Q: How does a nanobody grip a site made of loops, where charged side chains, exposed backbone and nonpolar groups lie side by side? Polar groups that give up water need new partners, while nonpolar ones need a close fit. The target here is a HIT domain-containing protein from Embleya.

Target sequence: MPGSGGPGAVSDSCLFCRPGAPDNELVRTAPEIGAGCYVRRDNFPAFVGHVEIVPYRHVERLSDLTAQEWAGMGELLKFIADECFPEHCDTNAYNVGGNVGVPAGQSQPHAHLHVIPRRAGDVADPLGGIRAAFPNFAPHTW

Starting nanobody: EVQLVESGGGVVQPGGSLRLSCVASRITSRNGGMAWYRQTPGNQRDWLATIISSSLTDYADSVKGRFTVSRDNAKNTVYLQMNSLRPEDTALYYCRDLDGQYWGQGTLVTVSS

Predicted complex (target, then binder):
């Protein structure tokens, strides 16, 4: 860890720096959709069809993406939504999110955005979505 | 449908060089990621190299430093320059379109004295 390469350096220990390697199955790499990013299948999907949008550049935090990379994230999210996660095109519901920093659960030091398809009944109570993962979550009474 | 046609295989002595080509049959390809694999009889295809762009390439450890992948988008062609060839490089070589998951038919490389 001390003396590691700076931001954007390719690391042969970083899964996300190796798009198309055996354990990094790609879904979309074409630059005309989401320049500077690619879509990969999650190796340990939370639900069937779980993918991740990943910048090619080795950058640790989502907040350090360039404006062009963020635009690419948006274009790829639209591609994912429009193309209906191939084996799972029976839903247009999904959660989108990222974990930034070890305390937030980031396990890979390469920024990535999860896109997780959802279906009726996949959990008992989906209310709150991402917020339901936190201990003080309570739906507001209005 | 996209068809991929590999060429450039042949017989070469150890230490020699070959350049393989992979041409997409349809001009409408998106210039997406391409990869090279090889296969020996009775074995699964082994990944060798990936190219996303001229500055975004990756290699398997077994070929790093000896093989170089490149592309010419105007010709819809991806190349694999193979140097310092060894008998264990003898295989059927395939290119693969990573976005569409298409494979070529393969080109045979034989390294023998």
């Amino acid at each position: 860890m001390p003396g590691s390469g700076g931001p954007g350096a390719v690391s042969d220990s970083c899964l996300f720096c190796r798009p198309g390697a055996p354990d990094n199955e790609l879904v979309r790499t074409a630059p005309e959709i989401g320049a500077g990013c690619y879509v990969r299948r999650d190796n340990f999907p939370a639900f069937v069809g779980h993918v991740e949008i990943v910048p090619y550049r080795h950058v640790e935090r989502l907040s350090d993406l360039t404006a062009q990379e963020w635009a690419g994230m948006g274009e790829l999210l639209k591609f994912i939504a429009d193309e209906c996660f191939p084996e799972h095109c029976d839903t247009n519901a999904y959660n989108v999110g990222g974990n930034v920093g070890v305390p937030a659960g980031q396990s890979q030091p390469h920024a990535h955005l999860h896109v997780i398809p959802r279906r009726a009944g996949d959990v008992a109570d989906p209310l709150g979505g991402i917020r339901a993962a936190f201990p003080n979550f309570a739906p507001h009474t209005w | 449908e996209v068809q991929l046609v590999e060429s450039g295989g042949g017989v070469v002595q150890p230490g020699g060089s070959l350049r393989l080509s992979c041409v997409a049959s349809r001009i409408t390809s998106r210039n997406g990621g391409m990869a090279w694999y090889r296969q020996t009889p009775g074995n699964q295809r082994d990944w060798l190299a990936t190219i996303i762009s001229s500055s975004l390439t990756d290699y398997a450890d077994s070929v790093k430093g000896r093989f170089t992948v490149s592309r010419d988008n105007a010709k819809n062609t991806v190349y694999l320059q193979m140097n310092s060839l060894r008998p264990e490089d003898t295989a059927l070589y395939y290119c693969r379109d990573l976005d569409g998951q298409y494979w070529g038919q393969g080109t045979l490389v034989t390294v023998s004295s």

A: We can compare each candidate with the template, meaning the best design so far. All structures and outcomes here are computed predictions, and none is a laboratory measurement. Residues are numbered sequentially along each chain, without an antibody numbering scheme.

Q: What happens with phenylalanine in place of the binder's Arg30, in CDR1, and lysine in place of Leu98, in CDR3?

A: This candidate underperforms the starting design in silico by a wide margin. Arg30 sits near the like charge of target Arg28, and Leu98 rests against target Leu26. The candidate has no reliable pose, so its contacts are unknown. A charge beside Leu26 may cost more than relieving the repulsion gains.

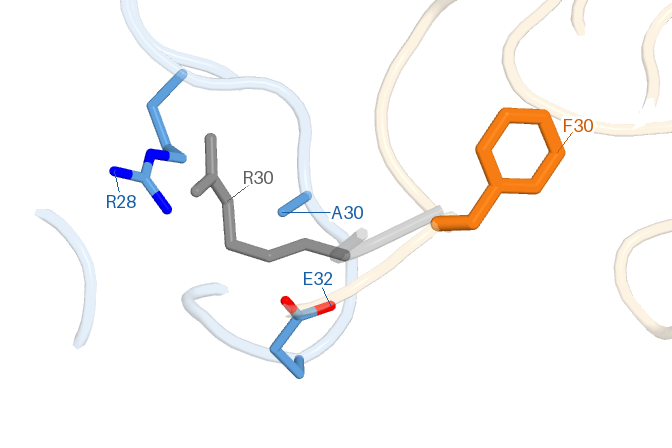
Phenylalanine in place of Arg30, overlaid on the template's pose, with the old side chain gray, the new one orange and target Arg28, Ala30 and Glu32 blue. Dashes in these pictures mark polar contacts in a single prediction; the text goes by what most predictions agree on, which may be fewer bonds.

Q: And serine in place of Gly32, in CDR1, with threonine in place of Leu98?

A: In silico, the pair greatly underperforms. Gly32 only grazes target Thr29 and Ala30, and neither new residue can be placed with confidence. Threonine, shorter and more polar than leucine, may cover target Leu26 poorly.

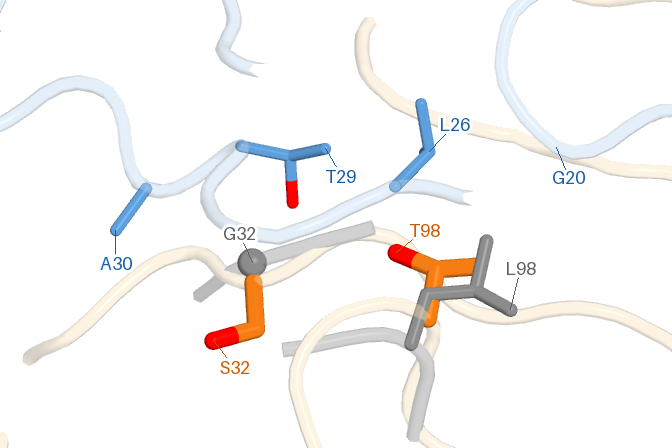
Threonine in place of Leu98 and serine in place of Gly32, overlaid on the template's pose near target Gly20, Leu26, Thr29 and Ala30.

Q: What about histidine in place of both Asp58, in CDR2, and Asp99, in CDR3?

A: That heavily underperforms in silico. Asp58 forms a salt bridge with target Arg18, while Asp99 lies against target Arg28 and hydrogen-bonds to the backbone and side chain of Thr29. With both carboxylates gone, no dependable pose emerges, and either loss could be responsible.

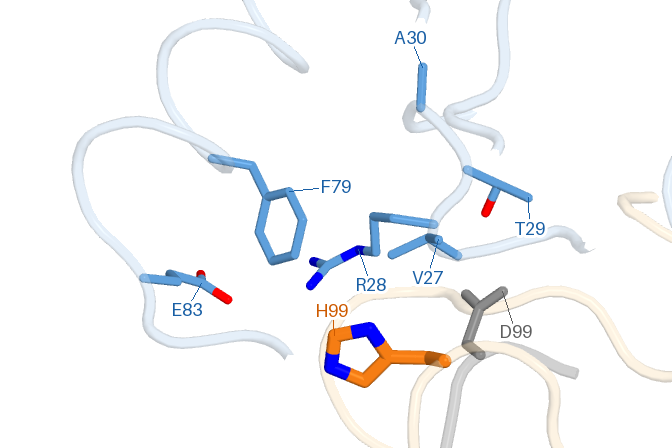
Histidine in place of Asp99, with target Val27 through Ala30, Phe79 and Glu83.

Q: How does phenylalanine in place of Asp58 fare?

A: It outperforms the template in silico by a large margin and becomes the new template. The salt bridge to target Arg18 gives way to a ring lying against target Pro19 and Tyr56, and the pose shifts. Binder Tyr37 and Thr50 gain hydrogen bonds to the backbone of target Gly20 and Pro19, respectively. Binder Trp47 trades target Pro22 for Gly20, and binder Tyr59 loses its backbone hydrogen bond to Arg18.

Proline and tyrosine offer good surfaces for an aromatic ring. That packing, together with the new hydrogen bonds, plausibly outweighs a salt bridge that must compete with water.

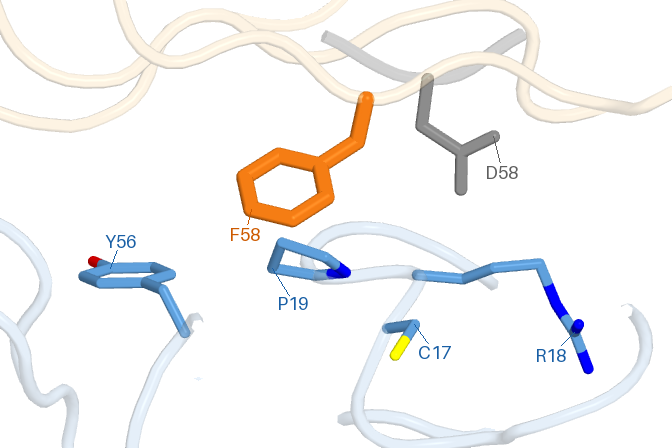
Phenylalanine in place of Asp58, with target Cys17, Arg18, Pro19 and Tyr56.

Q: What follows from threonine in place of Ile52, in CDR2, and glutamate in place of Asp99?

A: The candidate greatly underperforms the Phe58 template in silico. Ile52 touches target Thr29 and Tyr56, and Asp99 now also hydrogen-bonds to the backbone of target Ala30. The new pose is too uncertain to read. Threonine offers less nonpolar surface, and glutamate may be too long for those bonds despite keeping the charge.

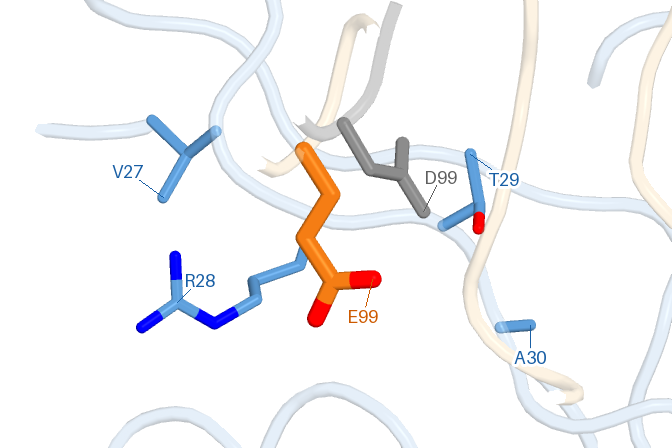
Glutamate in place of Asp99, with target Val27, Arg28, Thr29 and Ala30.

Q: And leucine in place of Arg30 with serine in place of Gly32?

A: This pair outperforms the template in silico, and both substitutions are carried forward alongside Phe58. Position 30 has no stable target contact before or after. Ser32 grazes target Thr29 and Ala30, where glycine also brushes Pro31, and binder Leu98 loses contact with target Gly20. These contacts do not explain the gain, and neither substitution can take the credit alone.

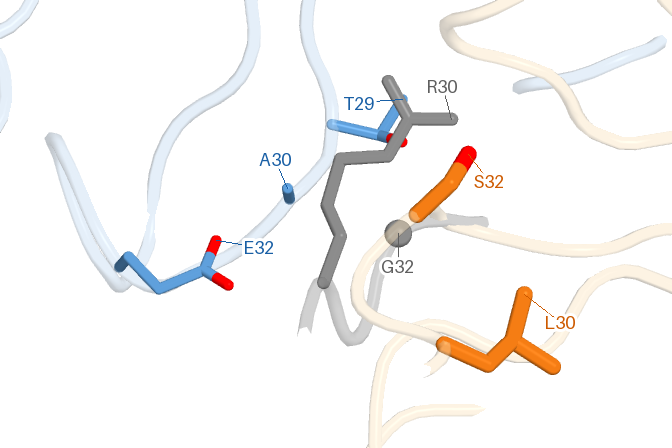
Serine in place of Gly32 and leucine in place of Arg30, with target Thr29, Ala30 and Glu32.

Q: What does tyrosine in place of Phe58 do?

A: It underperforms in silico. In the current template, Phe58 meets target Val10, Pro19 and Tyr56. Tyrosine keeps the latter two but exchanges Val10 for Cys17, while binder Gln101 gains hydrogen bonds to target Glu25 and the backbone of Leu26. The added hydroxyl may be a poorer match for the largely nonpolar patch.

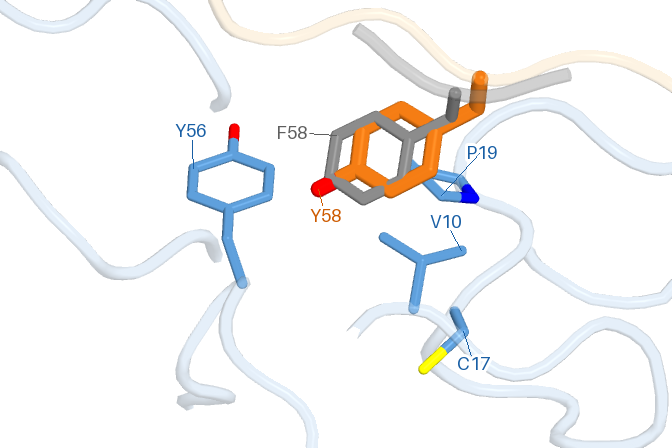
Tyrosine in place of Phe58, with target Val10, Cys17, Pro19 and Tyr56.

Q: And serine in place of Asp99?

A: In silico it underperforms severely. Ser99 makes no lasting target contact, so aspartate's packing and hydrogen bonds along target Arg28 to Ala30 disappear. Binder Asn31 also loses its hydrogen bond and packing with target Glu32, although Leu98 regains target Gly20. This isolated change suggests that Asp99 anchors the interface, with a reach and charge that serine lacks.

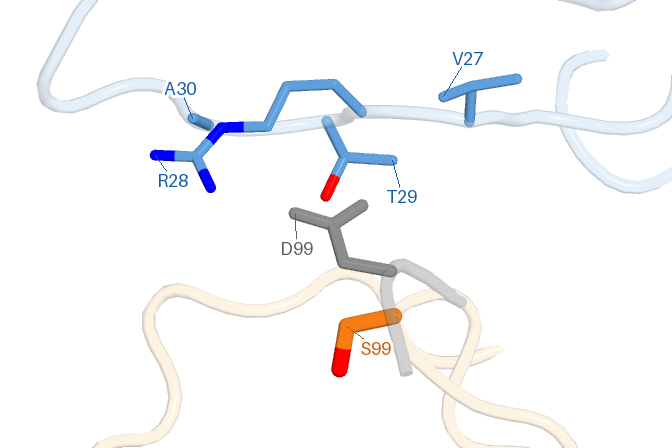
Serine in place of Asp99, with target Val27, Arg28, Thr29 and Ala30.

Q: How about methionine in place of Ile52 with tyrosine in place of Phe58?

A: Together they underperform in silico by a wide margin. Both original residues touch target Tyr56, and the candidate has no trustworthy pose. Tyrosine alone costs less, so the flexible methionine probably adds to the damage, perhaps fitting target Thr29 and Tyr56 less snugly than branched isoleucine.

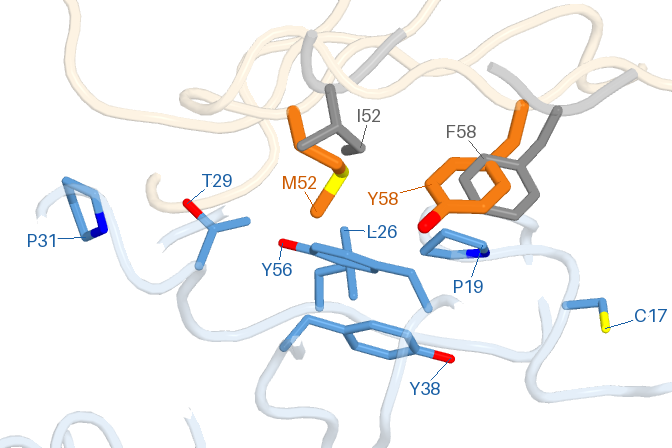
Tyrosine in place of Phe58 and methionine in place of Ile52, with target residues including Pro19, Thr29 and Tyr56.

Q: What of glutamine in place of Gly33, in CDR1, and valine in place of Leu98?

A: The candidate strongly underperforms in silico. Gly33 hydrogen-bonds through its backbone to target Thr29, and Leu98 covers target Leu26. The new arrangement is unresolved, but a side chain at 33 might obstruct the close approach, and valine might fall short of Leu26.

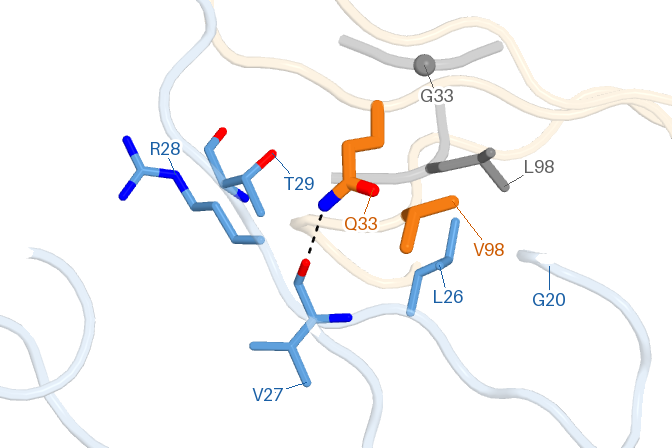
Glutamine in place of Gly33 and valine in place of Leu98, with target Gly20 and Leu26 through Thr29.

Q: And glutamine in place of Leu56, in CDR2, with alanine in place of Phe58?

A: This one underperforms in silico. Gln56 keeps leucine's contact with target Tyr56, but Ala58 merely brushes target Cys17 and Pro19, and binder Asp61 loses contact with target Asp12. The missing ring is a likely cause, though glutamine's polarity may contribute.

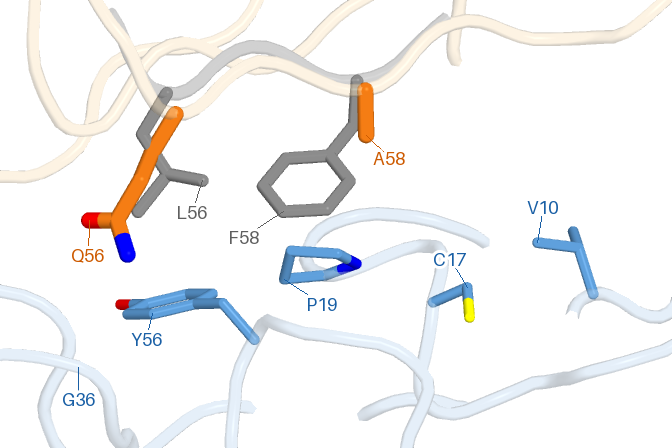
Alanine in place of Phe58 and glutamine in place of Leu56, with target Val10, Cys17, Pro19, Gly36 and Tyr56.

Q: What happens with phenylalanine in place of both Gly33 and Leu56?

A: In silico, that greatly underperforms. Phe56 still meets target Tyr56, while Phe33 lies against target Leu26 and Tyr38 without glycine's backbone bond to Thr29. The pose shifts, separating binder Asn31 from target Glu32 and binder Ile52 from target Thr29. The added bulk seems to buy new packing by disrupting the existing fit.

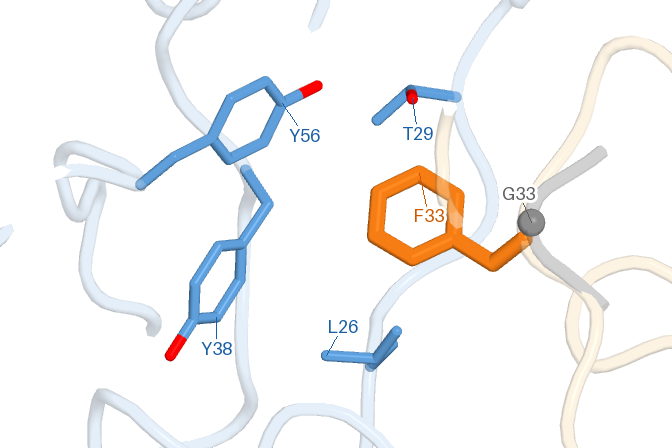
Phenylalanine in place of Gly33, with target Leu26, Thr29, Tyr38 and Tyr56.

Q: And serine in place of Leu98 with glutamine in place of Asp99?

A: The pair heavily underperforms in silico. Ser98 still touches target Leu26, but Gln99 only skims target Glu25, Leu26 and Val27, leaving Thr29 and Ala30 behind. Binder Asn31 loses target Glu32 and Trp47 loses target Gly20, while Tyr37 gains target Pro22. The resemblance to the Ser99 candidate points toward the loss of aspartate.

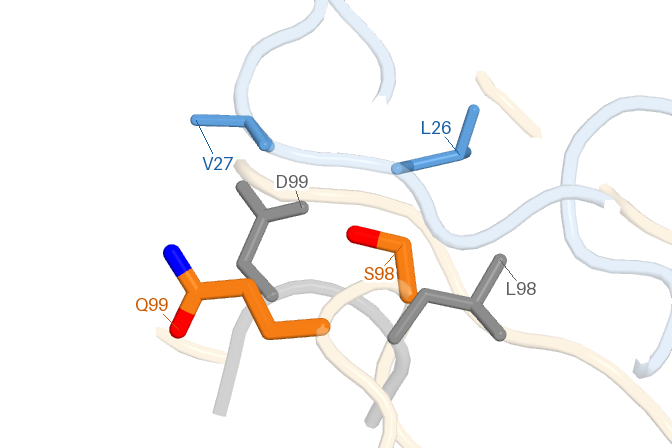
Glutamine in place of Asp99 and serine in place of Leu98, with the template overlaid on the new pose near target Leu26 and Val27.

Q: How does isoleucine in place of Phe58 fare with threonine in place of Leu98?

A: By a large margin, it underperforms in silico. The substitutions alter the packing partners of target Val10, Pro19 and Tyr56 and of target Leu26, and no credible pose results. Smaller, beta-branched side chains may fill both areas poorly.

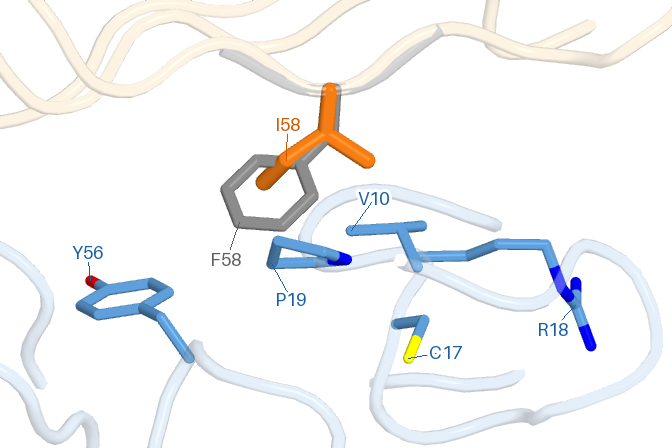
Isoleucine in place of Phe58, overlaid on the template's pose near target Val10, Cys17, Arg18, Pro19 and Tyr56.

Q: What about lysine in place of Gln101, in CDR3?

A: It roughly matches the template in silico and is not carried forward. Gln101 grazes target Leu26, whereas lysine hydrogen-bonds to its backbone. Binder Ile52 and Leu98 gain contact with target Pro31 and Thr29, respectively, but Asn31 loses its hydrogen bond to target Glu32. The gains and the loss may cancel.

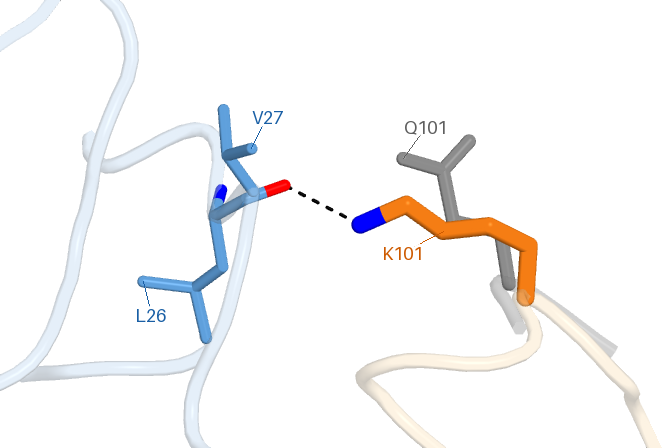
Lysine in place of Gln101, with target Leu26 and Val27.

Q: And tyrosine in place of Leu98 with glutamate in place of Asp99?

A: This candidate severely underperforms in silico. Tyr98 retains contact with target Leu26, but Glu99 finds no steady partner to replace aspartate's bonds to target Thr29 and Ala30. Negative charge alone appears insufficient, although tyrosine's bulk could also interfere.

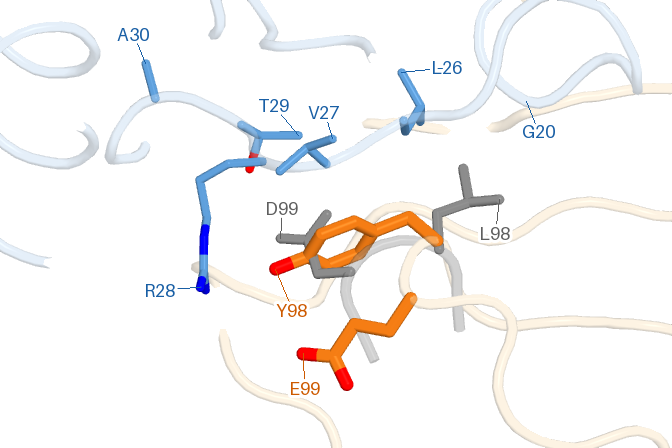
Glutamate in place of Asp99 and tyrosine in place of Leu98, with target Gly20 and Leu26 through Ala30.

Q: What comes of tyrosine in place of both Thr50 and Leu56, in CDR2?

A: It greatly underperforms in silico. Thr50 rests against target Pro19 and hydrogen-bonds to its backbone, while Leu56 touches target Tyr56. The larger rings may crowd these surfaces, but the pose is too uncertain to tell.

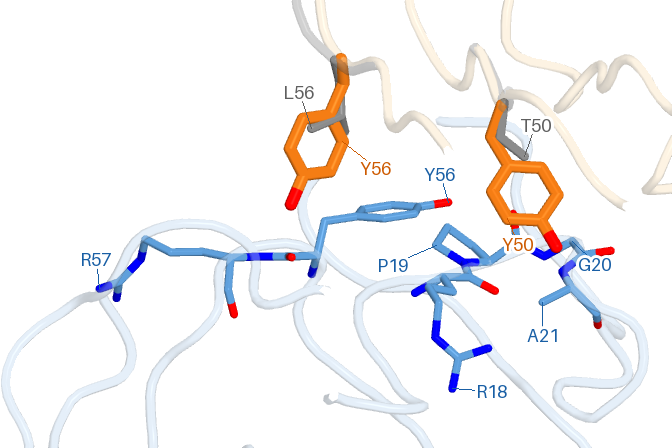
Tyrosine in place of Leu56 and Thr50, overlaid on the template's pose near target Arg18 through Ala21, Tyr56 and Arg57.

Q: Which design comes out best overall?

A: The one with leucine in place of Arg30, serine in place of Gly32 and phenylalanine in place of Asp58. It far outperforms the starting nanobody in silico, and its interface is predicted with confidence.

Final sequence: EVQLVESGGGVVQPGGSLRLSCVASRITSLNSGMAWYRQTPGNQRDWLATIISSSLTFYADSVKGRFTVSRDNAKNTVYLQMNSLRPEDTALYYCRDLDGQYWGQGTLVTVSS

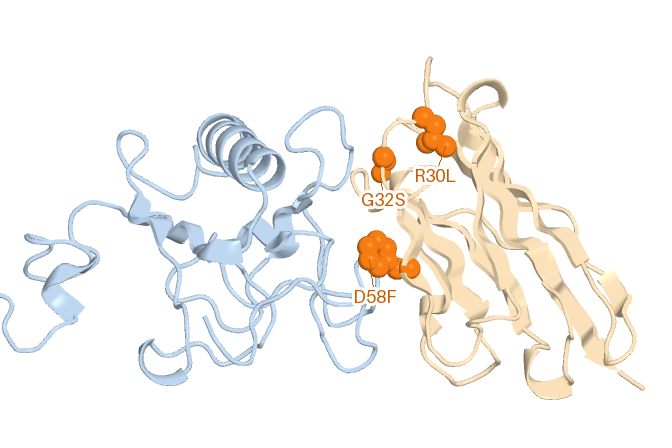
The whole final complex, with the target pale blue, the binder pale orange and the side chains that differ from the start as orange spheres.

Q: What does this target want from a binder?

A: The predictions favor nonpolar packing combined with hydrogen bonds to the target's loop backbone. The clearest preferences are phenylalanine at binder position 58, against target Val10, Pro19 and Tyr56, and aspartate at 99, along target Arg28 to Ala30. Leu30 and Ser32 are favored as a pair, for unclear reasons.

Paired substitutions suggest, less firmly, keeping glycine at 33, a small hydrogen-bonding threonine at 50, and aliphatic Ile52, Leu56 and Leu98. Binder Asn31 supports the modelled interface at target Glu32, as do framework Tyr37 and Trp47 around target Gly20.

The predictions argue against replacing Asp99, adding a hydroxyl to Phe58 or removing its ring, and putting bulk at 33 or 50. An extra contact does not by itself improve predicted binding, so judge each one alongside the contacts it displaces.